Engineer: A methionine on one target helix lies where side chains from two binder helices meet, with a tyrosine farther across the site. The target is Sperm flagellar protein 1-like from the obscura group, possibly a single domain of it.

The target sequence is: MSRLTKLNDMEHLMLNHWLDTHDIKLDHHTRNQFRDALAIARVFEKIHPEVVDLHSYIPRTSVAMMIENWKIFNIRVLTKLNICISQTDMERLAVGAEGAIESLLYDLMVADYSLMMRFDSDKSFNHFDNVD

The starting design, an 81-residue minibinder, is: EEYELALILFYSVVEKNPDKFPEAQSEEFKERLRKELKKEYEKGNIEKLAKKLGMSRSLREMLKVAIDVAKKLEKEEKKKQ

The predicted pose of the binder on its target:
Amino acid sequence: MSRLTKLNDMEHLMLNHWLDTHDIKLDHHTRNQFRDALAIARVFEKIHPEVVDLHSYIPRTSVAMMIENWKIFNIRVLTKLNICISQTDMERLAVGAEGAIESLLYDLMVADYSLMMRFDSDKSFNHFDNVD
Amino acid sequence: EEYELALILFYSVVEKNPDKFPEAQSEEFKERLRKELKKEYEKGNIEKLAKKLGMSRSLREMLKVAIDVAKKLEKEEKKKQ
């Protein structure tokens, strides 16, 4: 189900709002950082620390080693979210191909909202009165 | 209508993810949501609407986000004119 496909305009609008909510910048500097899955893992770990273990990753600079980090992220994080990306998807992410990171972030956005439903049914996962 | 834009945005996510939002897929739910949102949109009583429709927390948050985005788009549209 999870081929990284180009988003339509409505999907971009929803994604941009979610990015702003979580202080996720998507500019040419951060796009370069997001070629390495560790950068995405750090971002998503702040939202859902129960899903991400940052100790699984070493920062990478070559495309080949970035693909290895994407394989780890796919196996360790995305499978928990019922998302699967192909080898081609990981290659596109590692080279910073147009649209790839937006499509992945969109899938993470949908997963984020889905986890809210799960916490509702568990009841009492409320730290504080405060919310946003 | 701004509430209609909010519905389009809401369903842009929900319809493409039926395994994650199964309760929102029926035409009955869609019609009820349209009717209630049309009534409550300008009043801002979205929590009351969500309770009345039995919306899960995730659906309620999706609707709130779609409304916020619709409001921002309408504000931007006015600036361009």

How are its variants judged?

Analyst: Every structure and every effect on binding is computed, not measured, and rests on a prediction model's assessment of the interface. The binder uses its first and fourth helices and a loop to cover that methionine, Met14, and the surface around the tyrosine, Tyr113. Each variant is built on the best design so far and compared with it.

Engineer: In the binder's first helix, Ile8 rests against target Met10. What does I8A do?

Analyst: It comes out ahead in the prediction and is carried forward. Ala8 still touches Met10, and binder Ser12 now does too. The shorter side chain may let the helix settle closer to the methionine.

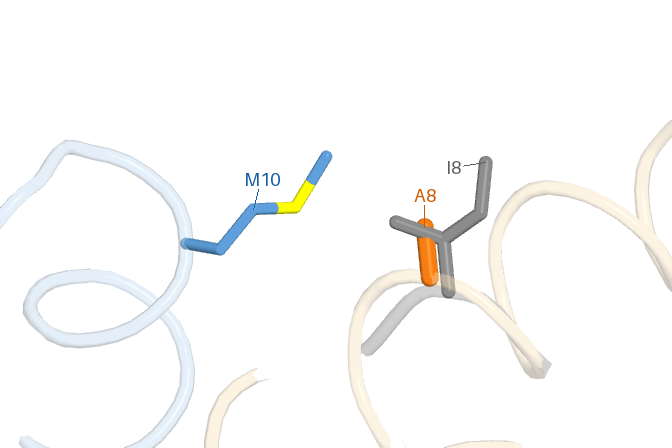
I8A beside target Met10, with the old side chain in gray, the new one in orange and the target residue in blue. Throughout, dashed lines are the polar contacts of just the one model drawn; the description keeps to bonds found in a majority of the models.

Engineer: Binder Met62, in the fourth helix, lies against target Tyr113. How does M62L fare?

Analyst: This variant outperforms the best design so far in silico, so Leu62 stays. It keeps the Tyr113 contact, and binder Ser58 picks up packing against target Met117. Leucine is less flexible than methionine and may offer the ring a better-defined surface.

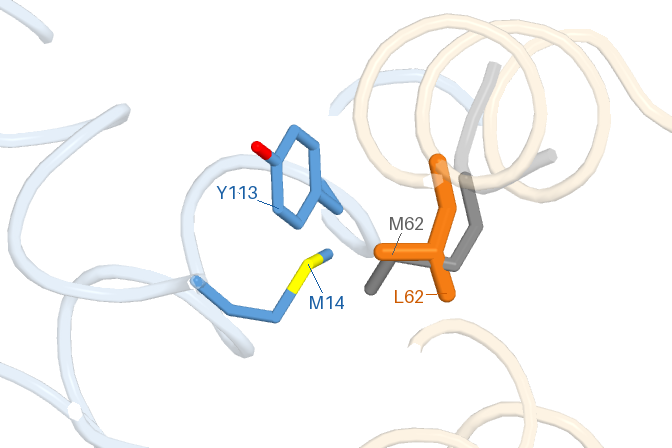
M62L with target Met14 and Tyr113.

Engineer: That Ser58 also hydrogen-bonds to the backbone of target Tyr113 and Met117. What about S58W?

Analyst: It falls far behind in the prediction. Trp58 lies against target Met116 and Met117, but the hydrogen bonds are gone, and binder Glu61 loses Met116. The added nonpolar surface apparently cannot replace a small hydroxyl that reaches the backbone.

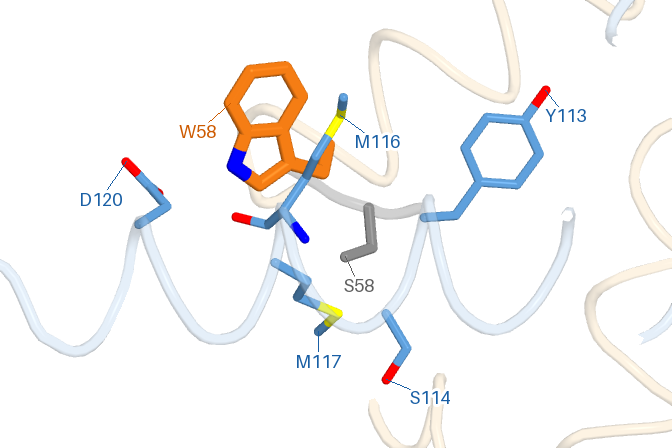
S58W with target Tyr113, Ser114, Met116, Met117 and Asp120.

Engineer: Farther along the fourth helix, Ala66 touches target Met14. What happens with A66L?

Analyst: The variant underperforms by a wide margin in silico. No reliable arrangement of the complex emerges, so there are no new contacts to read. One plausible cause is too little room for leucine next to Met14.

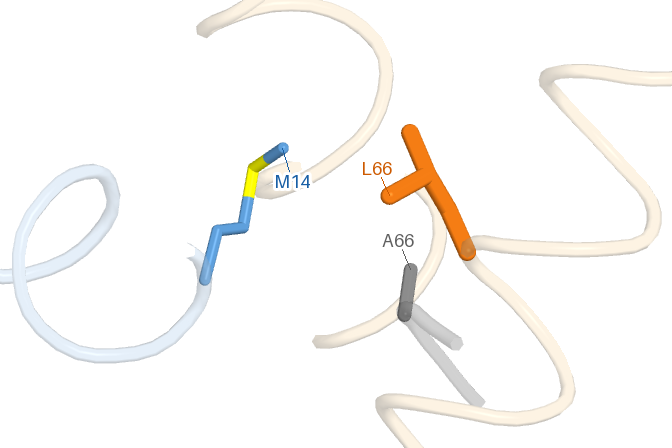
A66L beside target Met14.

Engineer: And S58M, which replaces the serine bonded to the target's Tyr113 and Met117 backbone?

Analyst: It comes out behind in the prediction, and serine stays. Met58 touches target Ser114 instead, and binder Glu61 again parts from target Met116. As with tryptophan, the likely cost is losing the hydrogen bonds while adding bulk.

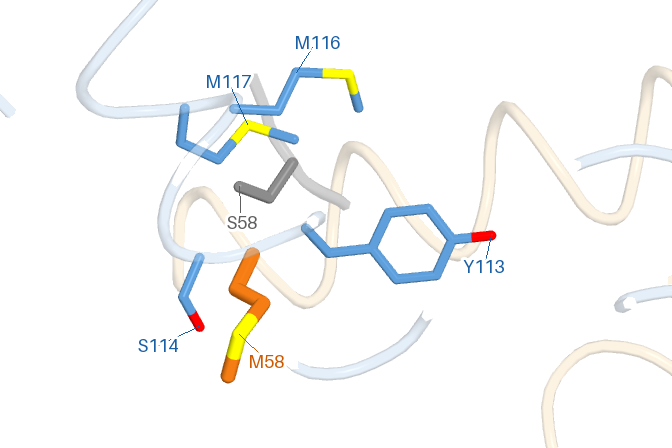
S58M with target Tyr113, Ser114, Met116 and Met117.

Engineer: A66Y puts an aromatic ring where the binder's alanine meets target Met14. What is the result?

Analyst: It lands far behind in the prediction, with no dependable placement on the target. Both leucine and tyrosine fare badly here, which suggests a space sized for a small side chain.

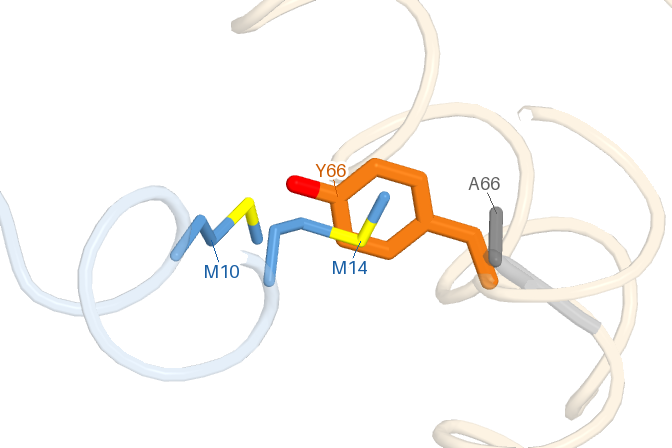
A66Y laid onto the earlier design's pose, with target Met10 and Met14.

Engineer: In the binder's loop, Phe21 only grazes target Val110 and Tyr113. How does F21Y compare?

Analyst: In silico it underperforms heavily, and the position of the binder becomes uncertain. Such light contacts don't explain so large an effect. The added hydroxyl might end up in nonpolar surroundings without a partner, but that is conjecture.

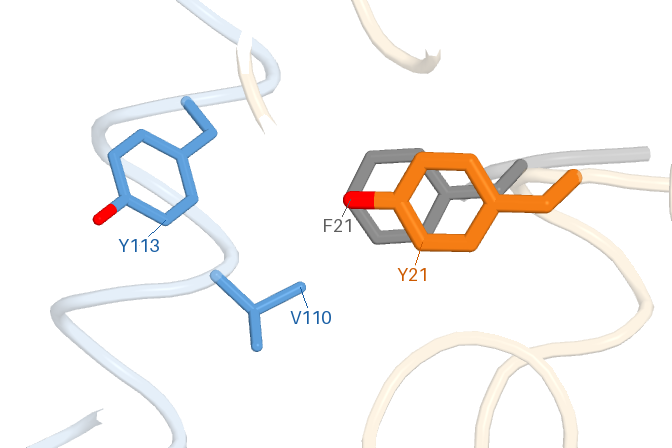
F21Y with target Val110 and Tyr113.

Engineer: Leu9, in the binder's first helix, nestles among target Met10, Leu13 and Met14. What does L9Y give?

Analyst: A variant far behind in the prediction. Tyr9 reaches the same residues, and binder Asp68 gains target His17, but binder Leu73 loses target Leu13. The larger, more polar ring probably shifts the neighboring helix out of a fit that leucine allows.

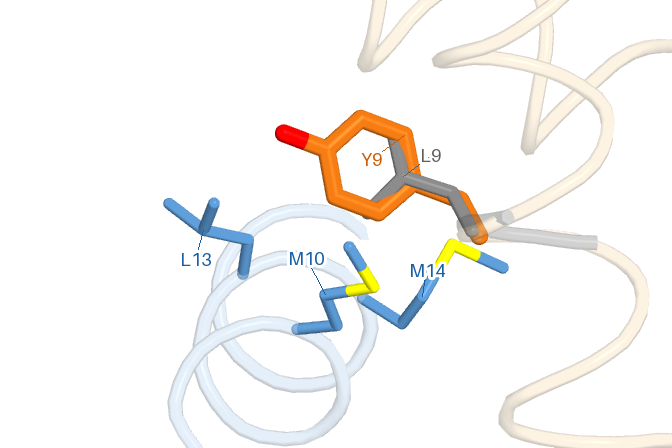
L9Y with target Met10, Leu13 and Met14.

Engineer: Val69 sits in the binder's fourth helix against target His17. What about V69M?

Analyst: It underperforms badly in silico. Met69 keeps His17 and extends to target Leu13 and Met14, while binder Ser58 loses its packing on target Met117. The long side chain may disturb how the helix sits, so that local gains come at a cost elsewhere.

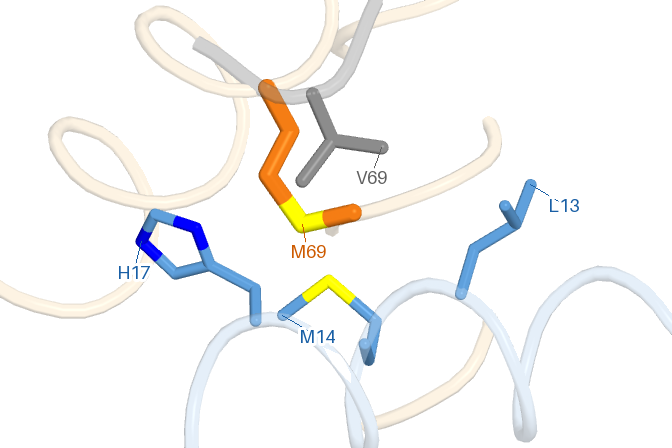
V69M with target Leu13, Met14 and His17.

Engineer: Binder Leu62 leans on target Tyr113. How does L62W do?

Analyst: The prediction puts it far behind and offers no trustworthy bound structure. Leu62 stays. Since leucine ranks above both methionine and tryptophan, the position seems to suit a compact aliphatic side chain, and an indole is probably too large.

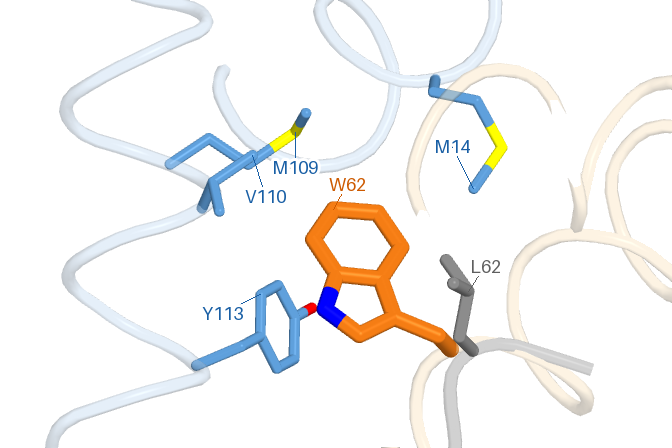
L62W with target Met14, Met109, Val110 and Tyr113.

Engineer: Arg57, in the binder's fourth helix, brushes target Met116 and Ser121. What follows from reversing its charge with R57E?

Analyst: The two designs are about level in the prediction, and arginine is retained. Glu57 contacts target Met117 and Asp120, which puts two negative charges close together. New packing may offset the repulsion, or this edge of the site may simply matter little.

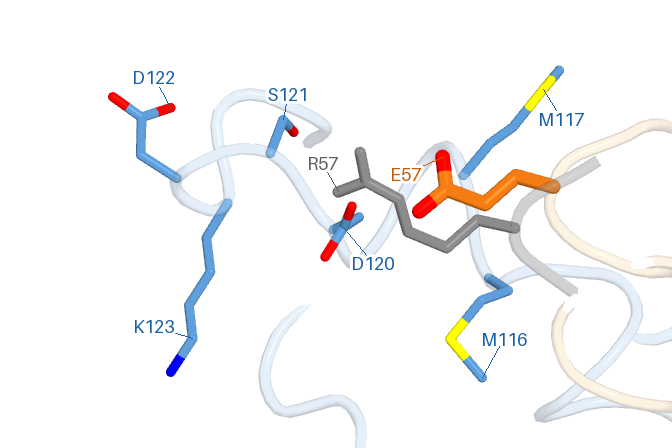
R57E with target Met116, Met117, Asp120, Ser121, Asp122 and Lys123.

Engineer: In the same helix, Val65 presses on target Met14, His17 and Tyr113. What does V65A do?

Analyst: It comes out far ahead in the prediction and joins the substitutions carried forward. Ala65 only skims those residues, while binder Asp68 gains contact with His17. Valine may have been propping the surfaces apart, with alanine letting the rest of the helix seat better.

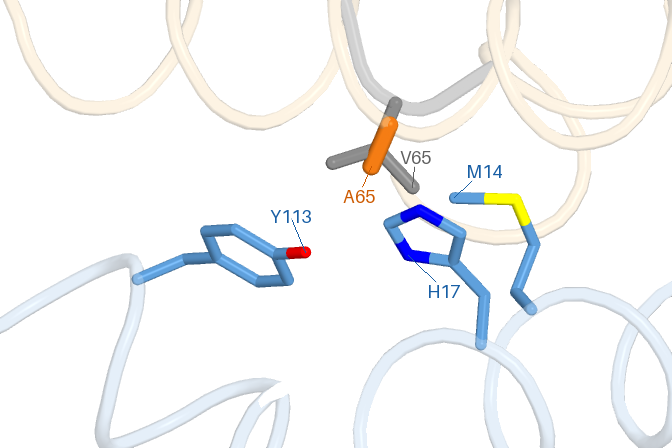
V65A with target Met14, His17 and Tyr113.

Engineer: Binder Glu23, a loop residue, makes glancing contact with target Met117. And E23S?

Analyst: It makes no appreciable difference in silico and is not adopted. Ser23 has no consistent contact with the target, so the glutamate's light touch probably contributes little.

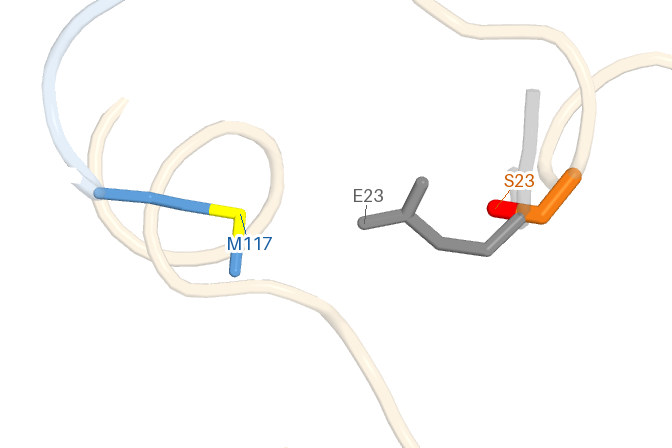
E23S near target Met117.

Engineer: Lys20, in the binder's loop, lies across target Val110 and Ser114. How does K20F fare?

Analyst: It roughly ties in the prediction, leaving lysine in place. Phe20 covers the same residues, and binder Arg57 gains contact with target Asp120. Lysine's carbon chain may already supply what packing this spot can use.

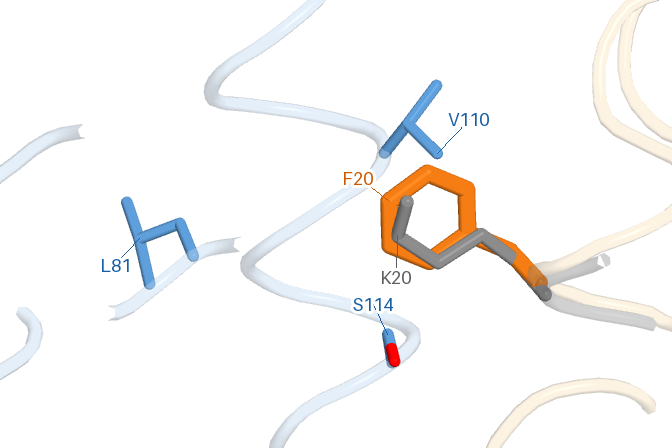
K20F with target Leu81, Val110 and Ser114.

Engineer: Binder Ala65 is just within reach of target Met14, His17 and Tyr113. What happens with A65Y?

Analyst: It underperforms the alanine design in silico. Tyr65 packs against those residues and target Trp18, and hydrogen-bonds to the backbone of Met14 and Trp18. Binder Arg57 gains target Asp120 and binder Val69 gains Met14, but binder Asp68 loses His17. That last contact is also missing with valine at position 65, so a small residue may permit a fit worth more than the added contacts.

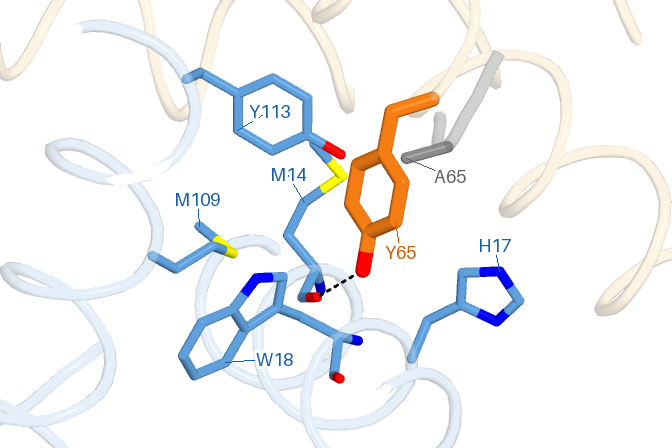
A65Y with target Met14, His17, Trp18, Met109 and Tyr113.

Engineer: Glu61, in the binder's fourth helix, rests on target Tyr113 and Met116. What about E61D?

Analyst: The prediction is essentially unchanged, and glutamate stays. Asp61 keeps both contacts, which suggests that either length of acidic side chain serves.

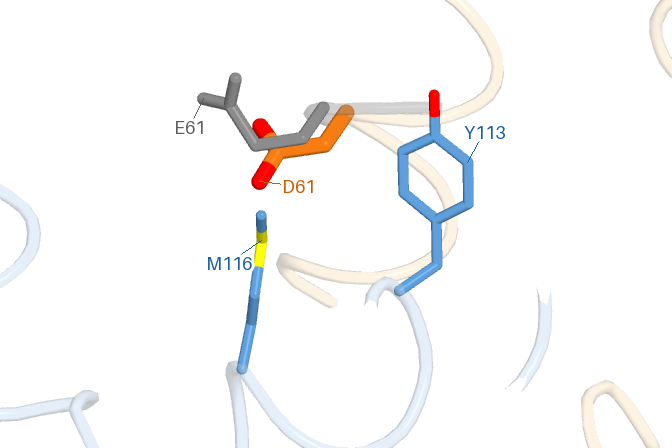
E61D with target Tyr113 and Met116.

Engineer: In the first helix, binder Lys16 touches target Glu11 and Tyr106 and forms a salt bridge with the glutamate. How does K16N compare?

Analyst: It runs about even in silico, so lysine remains. Asn16 gives up the packing and the salt bridge but hydrogen-bonds to Glu11. One polar interaction appears able to stand in for the other.

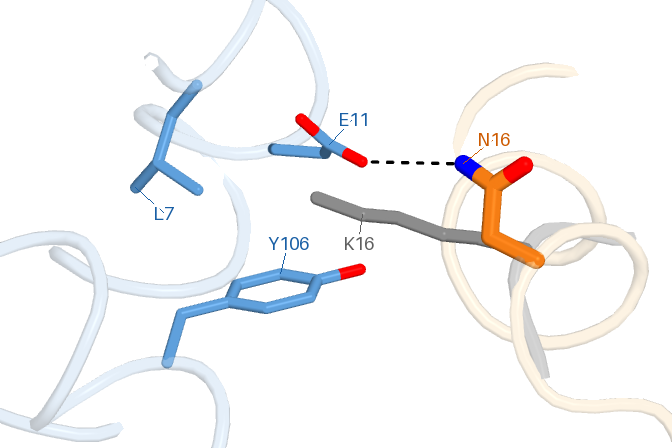
K16N with target Leu7, Glu11 and Tyr106.

Engineer: V69I enlarges the binder valine that touches target His17. Where does it rank?

Analyst: On a par with the best design so far in the prediction, and valine is kept. Ile69 reaches target Leu13, Met14 and His17. Binder Ala65 gains His17, while binder Ala66 loses Met14 and binder Asp68 loses His17. Methionine at this position touches the same target residues yet fares far worse, so the difference probably lies in shape, with compact, beta-branched side chains fitting more easily.

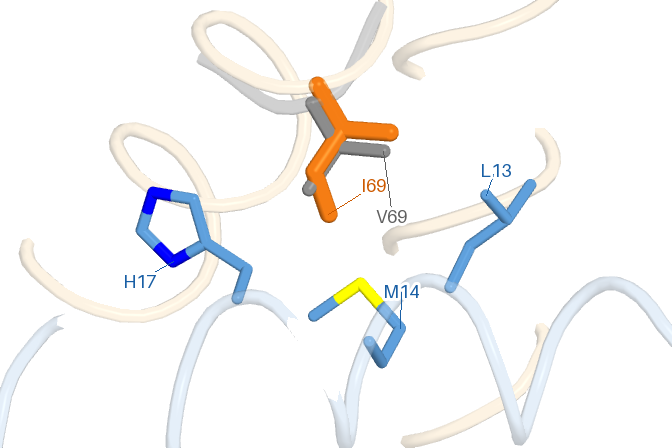
V69I with target Leu13, Met14 and His17.

Engineer: Which design is best overall?

Analyst: I8A+M62L+V65A, which comes out far ahead of the start in the prediction and has a confidently modelled interface.

Its sequence is: EEYELALALFYSVVEKNPDKFPEAQSEEFKERLRKELKKEYEKGNIEKLAKKLGMSRSLRELLKAAIDVAKKLEKEEKKKQ

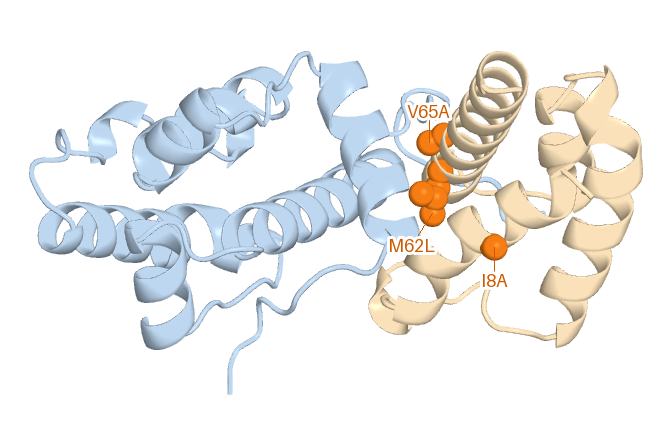
The whole final complex, with the target in pale blue, the binder in pale orange and the side chains that differ from the start as orange spheres.

Engineer: So what does this target want from a binder?

Analyst: The predictions favor compact nonpolar side chains over the target's Met10, Leu13, Met14, His17 and Tyr113. On the binder, that means leucine at positions 9 and 62, valine or isoleucine at 69, phenylalanine at 21 and alanine at 8, 65 and 66. Binder Val13 and Leu73 also pack against this patch, though no variant tests them.

Among the binder's polar residues, the predictions favor Ser58, whose hydroxyl bonds to the target backbone. Position 16 can meet target Glu11 with lysine or asparagine, and the substitutions at binder positions 20, 23, 57 and 61 leave predicted binding about the same.

What the predictions disfavor is mostly bulk: large side chains at 58, 65 or 66, tryptophan at 62, methionine at 69, and tyrosine at 9 or 21. Extra contacts alone do not improve predicted binding here, and the favored side chains appear to be those that let both helices lie close to the target.